# Design review: a nanobody against the response regulator VicR

The target is VicR, an OmpR-family response regulator from a bacterial two-component system.

Target sequence, possibly a single domain: MRPLILIVDDEEDTRDVLMQIVEKEGYDSSCAHNGTAALKELEEARKHPDLILLDIMMPGVTAKEVVELISTTERYSKIKIIYVSAVNVPEAEEKELLKQKQVVGLIPKPFDLRELVKAIKKAIG

Starting nanobody (VHH): QVQLQESGGGLVQAGGSLRLSCAASGSIYNWLTMTWYRQAPGKQREWVATMFQSGSTVYASSVEGRFTLSRDNAKNTVYLQMNSLKPEDTAVYYCNLQGRRREYWGQGTQVTVSS

Predicted complex (target, then binder):
Amino acid sequence: MRPLILIVDDEEDTRDVLMQIVEKEGYDSSCAHNGTAALKELEEARKHPDLILLDIMMPGVTAKEVVELISTTERYSKIKIIYVSAVNVPEAEEKELLKQKQVVGLIPKPFDLRELVKAIKKAIG
Amino acid sequence: QVQLQESGGGLVQAGGSLRLSCAASGSIYNWLTMTWYRQAPGKQREWVATMFQSGSTVYASSVEGRFTLSRDNAKNTVYLQMNSLKPEDTAVYYCNLQGRRREYWGQGTQVTVSS
């Protein structure tokens, strides 16, 4: 079936734009407005996403906590993650986030559409 | 080696409350989450609630507002306060500890909610 992309971002306009882009490219999508909602979606959905587009800057359950849980949980082992970040993420934090095995990219905001689509297709075809 | 022991289950009338405990023993030095699941007869195991080591909590839609996670770090124990219990909450409740490399399960505690 069509790959499913979970979009996690606290900004509604960003979620809307990303959803339109991925659906135009032939993917299904779902959204979560923060890390808490993302984990609830992962635990309650019958189908896991193939890819998560994950905002680094979220209150509550952090992007780091989401990624650590995903990377250590066997039932999530096939999920891939691309971070979506503002330009000013501290370098030490960015380096640590990129060490996780299932993290396959980082896309800065504002988006370069070609780079975003290229990264998505490289991650999940 | 980590061992998990659930306790606090039992029989309660609808509308009542129970508090479940999940106590971890052994060497725990880098756990990520402690999670409650439940399984009713003939059904698949259902996620109930998760606590991160940071203290952040997430609840299933079916229990949000009625169940509350808390912990006692000195006792290495996570609690599930279950209020306004319904017959559909009847299940064996299991606790799970997700470590960096390993996952641990308790043996479960029965909760029965009579109408």
């Amino acid at each position: 079936m069509r790959p499913l992309i979970l979009i996690v971002d606290d900004e509604e306009d960003t979620r809307d734009v990303l959803m339109q882009i991925v659906e135009k490219e032939g993917y299904d999508s779902s959204c979560a407005h923060n890390g808490t909602a993302a984990l609830k979606e992962l635990e309650e959905a019958r189908k896991h996403p193939d890819l998560i587009l994950l905002d680094i800057m979220m209150p509550g359950v952090t992007a780091k906590e989401v990624v650590e849980l995903i990377s250590t949980t066997e039932r999530y082992s096939k999920i891939k993650i691309i971070y979506v970040s503002a330009v000013n993420v501290p370098e030490a934090e960015e380096k640590e986030l990129l060490k996780q095995k299932q993290v396959v990219g980082l896309i800065p905001k504002p988006f370069d559409l070609r780079e975003l689509v290229k990264a998505i297709k490289k991650a999940i075809g | 080696q980590v061992q998990l022991q659930e306790s606090g289950g039992g029989l309660v009338q609808a509308g009542g409350s129970l508090r479940l405990s999940c106590a971890a023993s052994g060497s725990i030095y880098n756990w990520l989450t402690m999670t409650w699941y439940r399984q009713a007869p003939g059904k698949q195991r259902e996620w109930v609630a998760t606590m991160f080591q940071s203290g952040s909590t997430v609840y299933a839609s079916s229990v949000e507002g009625r169940f509350t996670l808390s912990r006692d770090n000195a006792k290495n124990t996570v609690y599930l306060q279950m209020n306004s219990l319904k017959p559909e909450d009847t299940a064996v409740y299991y606790c799970n500890l997700q470590g960096r490399r390993r996952e641990y399960w308790g043996q479960g505690t029965q909760v029965t909610v009579s109408s």

All structures and binding outcomes here are computational estimates, and none has been measured. Numbering runs sequentially along each chain and follows no antibody scheme. Residues belong to the binder unless marked as the target's.

The starting design sits on a mostly helical surface. In CDR2, F52 lies against target L39, V61, E65 and L69, V58 rests on target T36 and K40, and S54 hydrogen-bonds to target E65. L32 in CDR1 meets target E68 and T72, while Q98 in CDR3 hydrogen-bonds to the backbone of target T72.

The framework also takes part. W47 covers target K40, E43 and E44, and E64 forms a salt bridge with target K40. Y37 and S61 hydrogen-bond to target R75 and E44, respectively. Each mutant is made from and compared with the incumbent, the best design so far.

## CDR1 and neighbouring loops along the target's E65–T72 helix

L32A+F52P+S54Q underperforms the starting design by a wide margin in silico. It cannot be placed reliably on the target, so its contacts are unknown. Losing the leucine beside target E68 and T72 and the ring over target L39, V61 and L69 plausibly removes too much nonpolar surface, though no single edit can be blamed.

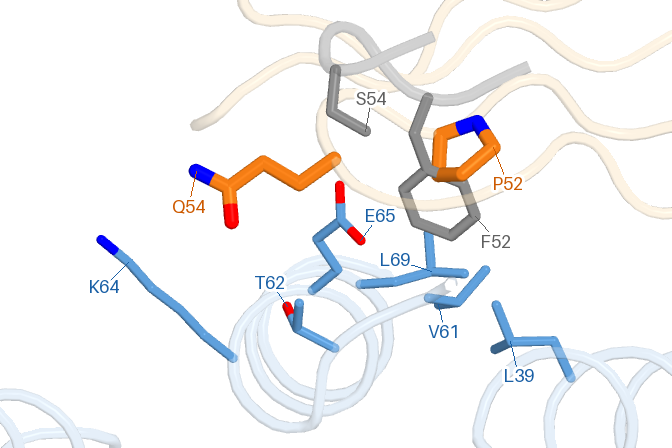
F52P and S54Q are overlaid on the earlier pose near target L39, V61, E65 and L69, with old side chains gray, new ones orange and target residues blue. Here and below, any dashes link polar atoms that lie close in one sampled model; the description keeps to bonds found in a majority of the models.

L32D+R100T is predicted to be severely damaging. L32 lies against target E68 and T72 and R100 grazes them, but neither replacement holds a steady contact. The binder shifts, and F52 loses target L69. Adding a negative charge and removing a positive one probably suits the acidic target E68 poorly.

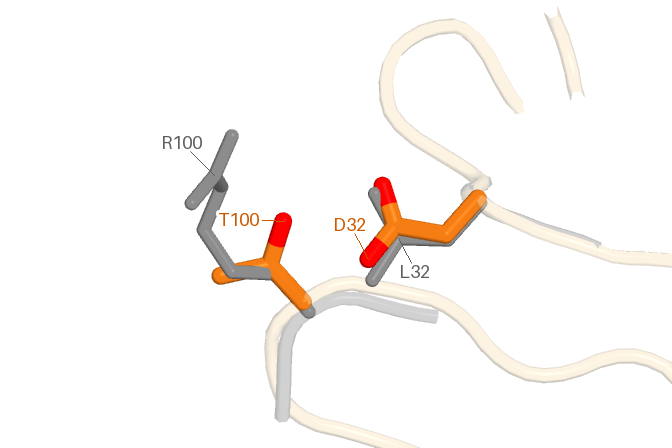
L32D and R100T are shown with the old binder overlaid on the new pose and no target residue near enough to draw.

L32V+G99R underperforms in silico. The shorter valine keeps target E68 but loses target T72, and R99 only brushes target T72, as the glycine does. The cost may come from the lost contact or from replacing a flexible glycine in CDR3.

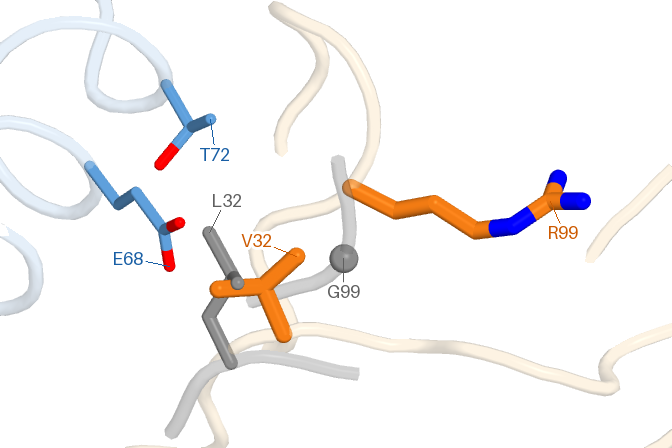
L32V and G99R appear beside target E68 and T72.

For L32H+F52N+Y59E, the predicted damage is large, and no dependable pose emerges. Y59 only skims target K40 in the incumbent, whereas L32 and F52 make substantial nonpolar contacts. Turning those two polar is a likely cause, although the added charge at 59 may contribute.

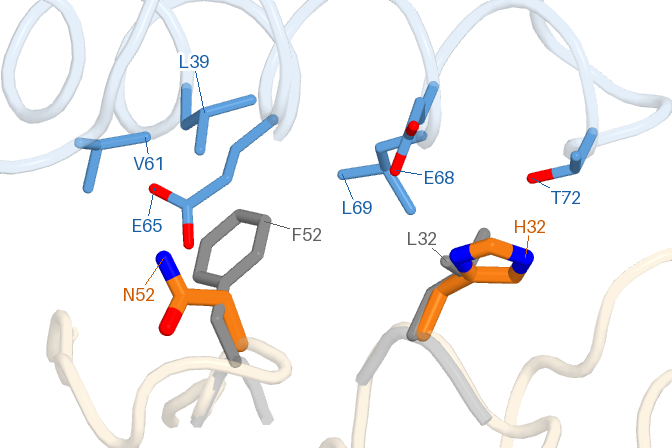
F52N and L32H are overlaid on the earlier pose among target L39, V61, E65, E68, L69 and T72.

## CDR2 at the target's G60–V61 loop, with CDR3

S56D+G99L+E103L greatly underperforms in silico. Where S56 lightly touches target G60, V61 and E65, D56 rests on target V61 and hydrogen-bonds to its backbone. However, L99 gives up the glycine's faint contact with target T72, and position 103 has no steady contact before or after. The pose shifts, parting L32 from target T72 and breaking the S54 bond to target E65, losses that may outweigh the local gain.

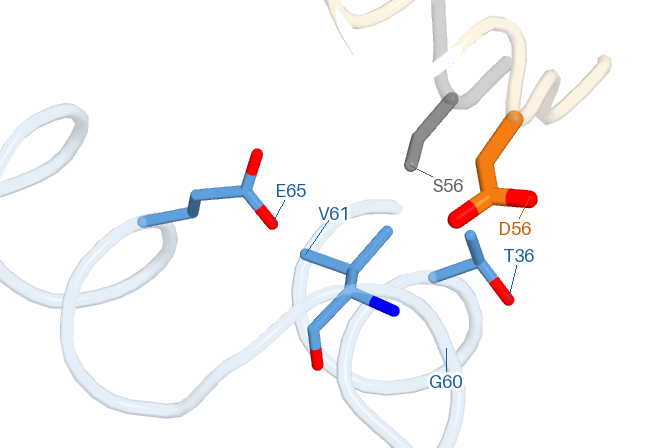
S56D is shown with target T36, G60, V61 and E65.

S56E+G99L is predicted to be damaging. E56 settles against target G60 and V61, L32 trades target T72 for L69, and T50 gains target L39, while L99 again makes no steady contact. These contacts do not readily explain the result. Every mutant that replaces G99 fares worse, which hints that the loop needs glycine, but none isolates it.

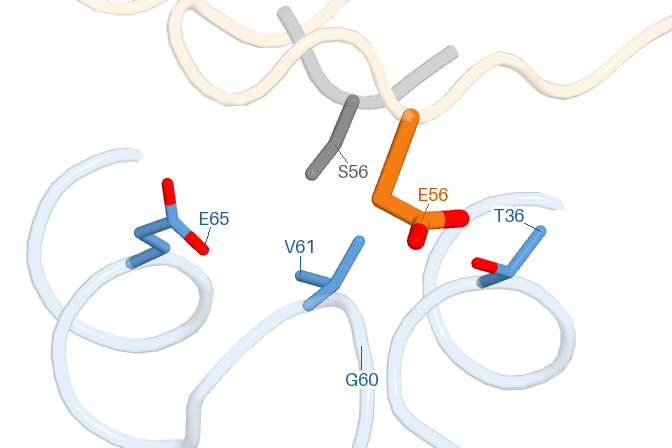
S56E appears near target T36, G60, V61 and E65.

## CDR1 and CDR2 around target V61 and L69

W31I+L32V outperforms the starting design in silico and becomes the incumbent. Position 31 has no steady target contact with either side chain. V32 keeps target E68 and exchanges target T72 for L69, a natural partner for a small hydrophobic group. Since L32V fares worse when paired with G99R, its effect may depend on context, or W31I may help indirectly through loop shape.

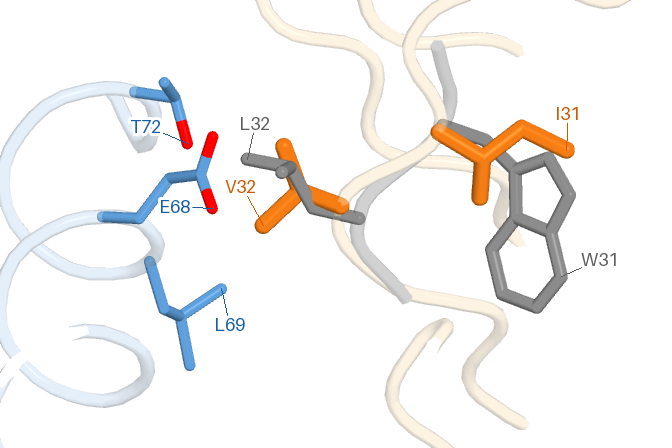
L32V and W31I are shown with target E68, L69 and T72.

Y29S+S54T+S56P is predicted to be advantageous, and all three edits are carried forward. Position 29 makes no steady contact either way. T54 keeps the hydrogen bond to target E65 and also leans on that residue, while P56 rests on target V61, as S56 does in the preceding incumbent. Elsewhere, T33 gains target L69, R100 gains target E68 and S61 bonds to target K40, although F52 loses target E65. Such scattered changes suggest a subtly better fit across the interface.

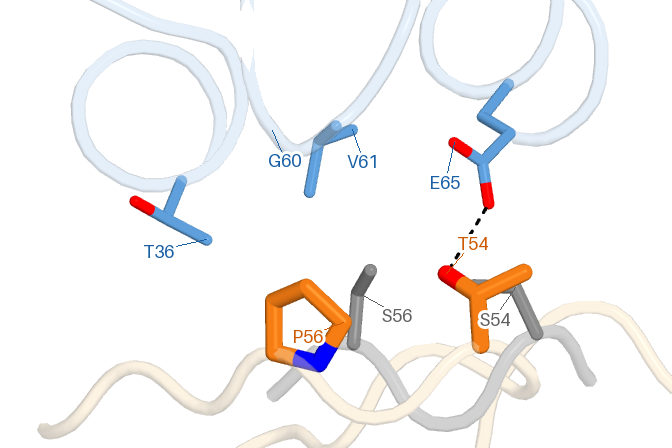
S56P and S54T appear with target T36, G60, V61 and E65.

The reversion P56S underperforms heavily in silico. Serine only grazes target G60, V61 and E65. F52 recovers target E65, but the new contacts of T33, S61 and R100 disappear. This single edit shows that proline matters to the prediction, perhaps because its ring holds CDR2 in a shape that seats the rest of the binder.

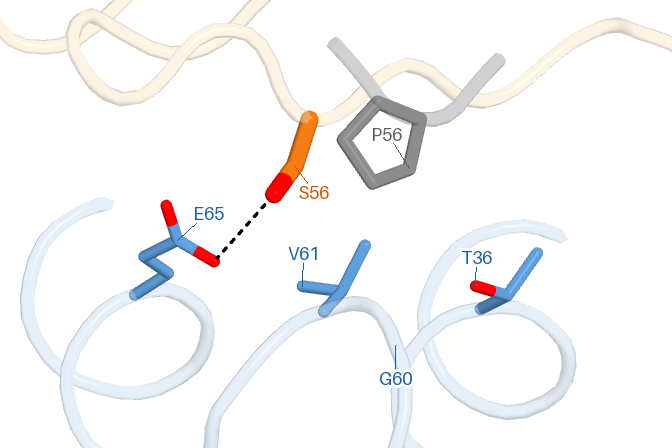
P56S is shown beside target T36, G60, V61 and E65.

T54V+P56L+T57I is predicted to be damaging. V54 has no hydroxyl to offer target E65 and merely brushes target L69. L56 keeps target V61, while I57 loses a faint contact with target T36. The binder shifts, moving V32 from target E68 and L69 to T72, and T33 from target L69 to R75. Losing both the hydrogen bond and the proline may allow this slide.

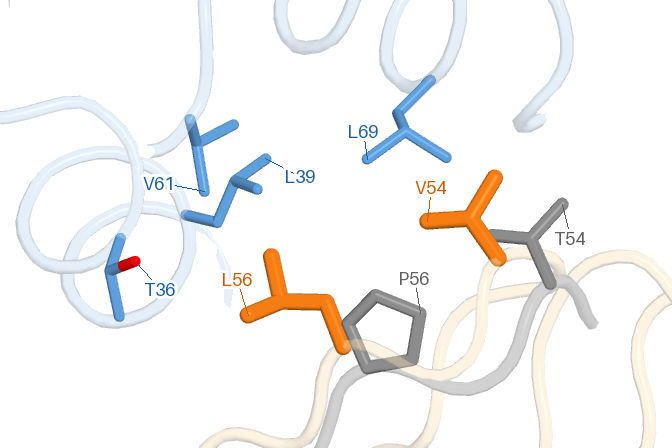
P56L and T54V are shown near target T36, L39, V61 and L69, with the old binder overlaid on the new pose.

## The target's L39–L69 patch and its acidic rim

T50Q+F52A+V58A underperforms drastically in silico and yields no reliable pose. In the incumbent, all three original residues touch target L39, with F52 also covering target T36, V61 and L69, and V58 target T36 and K40. Two alanines and a longer polar glutamine probably leave this largely hydrophobic patch poorly filled.

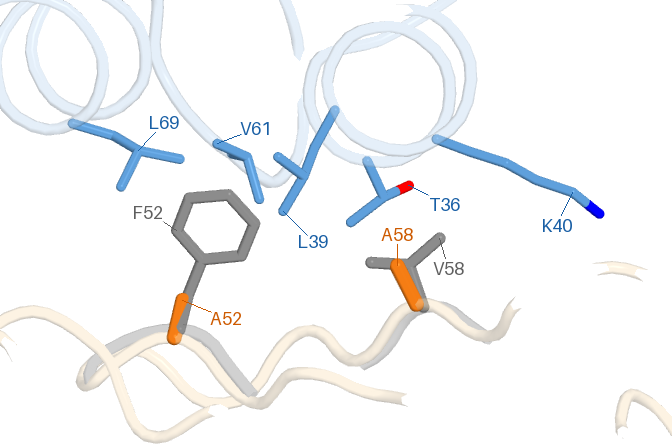
F52A and V58A are overlaid on the earlier pose near target T36, L39, K40, V61 and L69.

Severe damage is also predicted for T33W+T57N+R100Y, which cannot be placed with confidence. In the incumbent, T33 sits against target L69, T57 skims target T36, and R100 forms a salt bridge with target E68. Tryptophan may be too bulky at 33, and tyrosine cannot replace the charge at 100, but these effects are not separated.

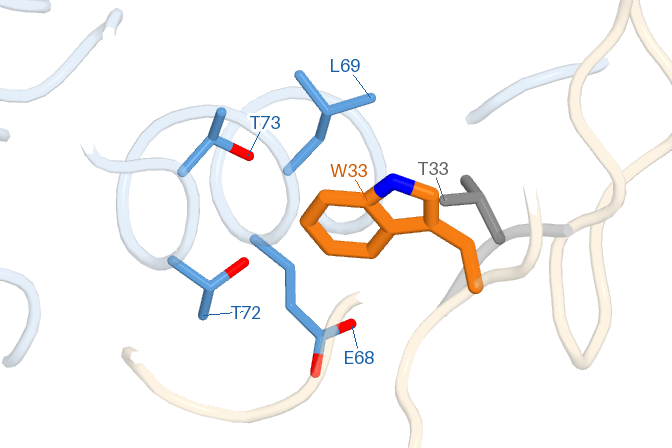
T33W is overlaid on the earlier pose beside target E68, L69, T72 and T73.

The reversion T54S outperforms the incumbent in silico and replaces it. Serine keeps the hydrogen bond to target E65 and sheds threonine's extra packing there. The hydroxyl therefore seems to be the useful part, and the methyl may crowd the glutamate or constrain the loop.

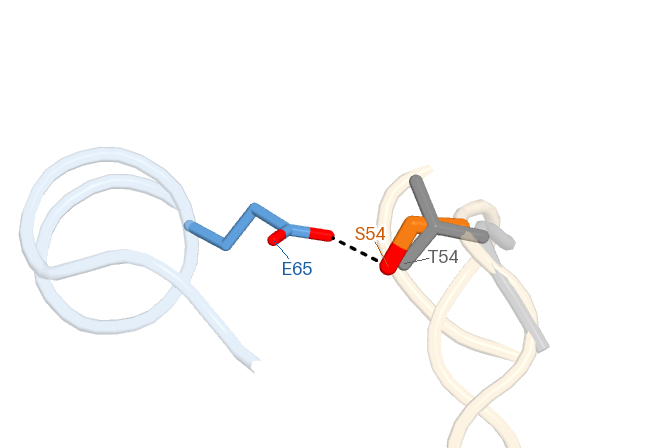
T54S is shown with target E65.

T50V+R100P is predicted to be highly damaging. Position 50 switches from target L39 to L69, and P100 loses the salt bridge to target E68 with no steady contact in its place. In the shifted pose, Y37 gains target T72 and T73, but V32 loses target E68 and L69, and T33 loses target L69. The missing charge, a proline-distorted CDR3 or the change at 50 could each contribute.

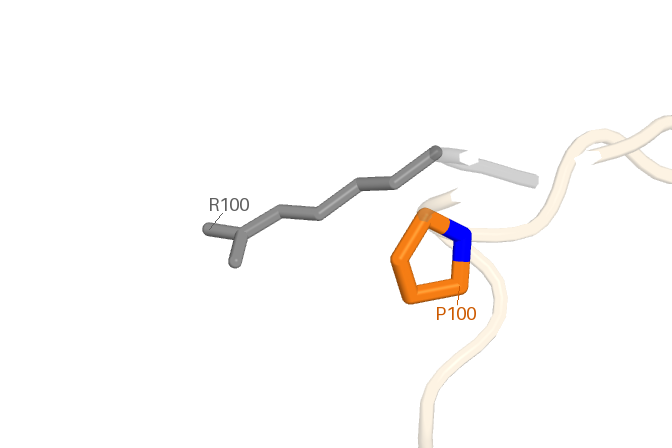
R100P is shown with the old binder overlaid on the new pose and no target residue within drawing range.

## Binder position 56 against target V61

P56D underperforms the incumbent by a large margin in silico. Aspartate still rests on target V61, so the contacts do not explain the drop. A looser backbone is a possible cause, as is a negative charge beside a nonpolar side chain.

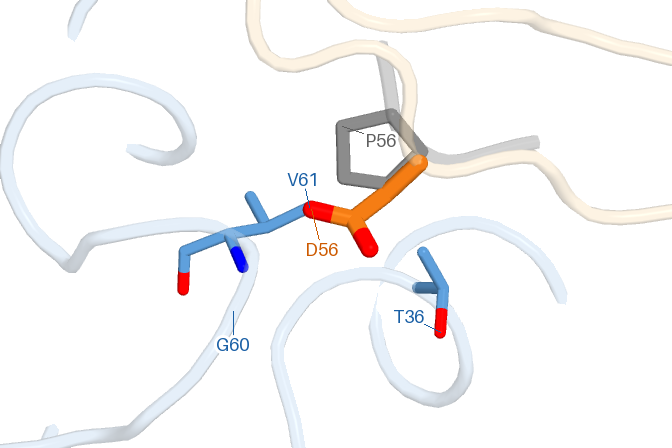
P56D appears with target T36, G60 and V61.

P56L is predicted to be strongly damaging. Leucine touches target G60 as well as V61, and F52 regains target E65. However, T33 loses target L69, F52 loses target T36, and S61 loses its bond to target K40. With small polar, acidic and hydrophobic replacements all faring much worse, proline's backbone constraint is the simplest common explanation.

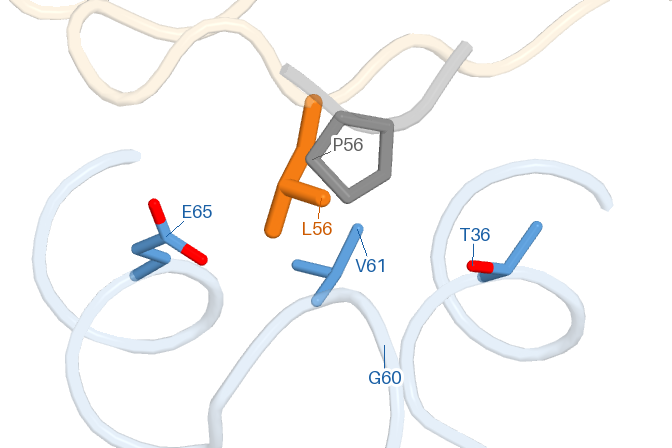
P56L is shown with target T36, G60, V61 and E65.

## The whole interface

The best design is the T54S mutant, which differs from the start by Y29S+W31I+L32V+S56P. It far outperforms the starting design in silico, and its interface is predicted with confidence.

Final sequence: QVQLQESGGGLVQAGGSLRLSCAASGSISNIVTMTWYRQAPGKQREWVATMFQSGPTVYASSVEGRFTLSRDNAKNTVYLQMNSLKPEDTAVYYCNLQGRRREYWGQGTQVTVSS

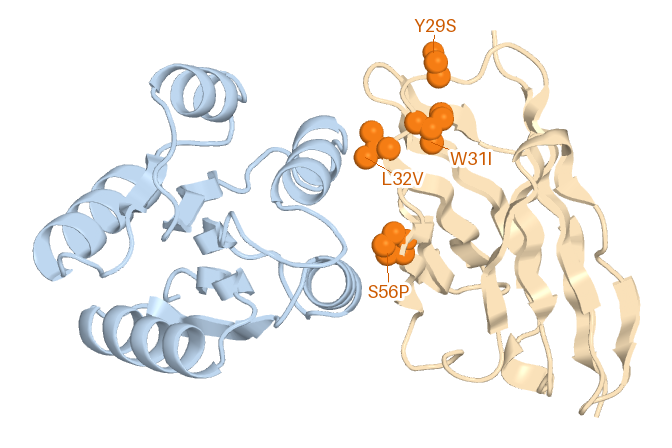
The final complex shows the target in pale blue and the binder in pale orange, with side chains that differ from the start as orange spheres.

The predictions favor a largely nonpolar centre over target T36, L39, V61 and L69, supplied by an aromatic F52 with compact T50 and V58 beside it, and by small V32 and T33 at target L69. Support for these comes from combined edits. The clearest single-position preferences are proline at 56, against target V61, and serine over threonine at 54, bonding to target E65.

At the rim, the favored design pairs a positive R100 with target E68. It also keeps Q98 at target T72, Y37 at target R75, and W47, S61 and E64 along target K40–E44, though alternatives to those five are untested.

The predictions argue against replacing P56 and, less directly, against shrinking F52 or making it polar, putting an acid at 32 or bulk at 33, and replacing G99 or R100. Extra contact at one position is a poor guide on this surface, where several mutants gain locally while losing their hold elsewhere.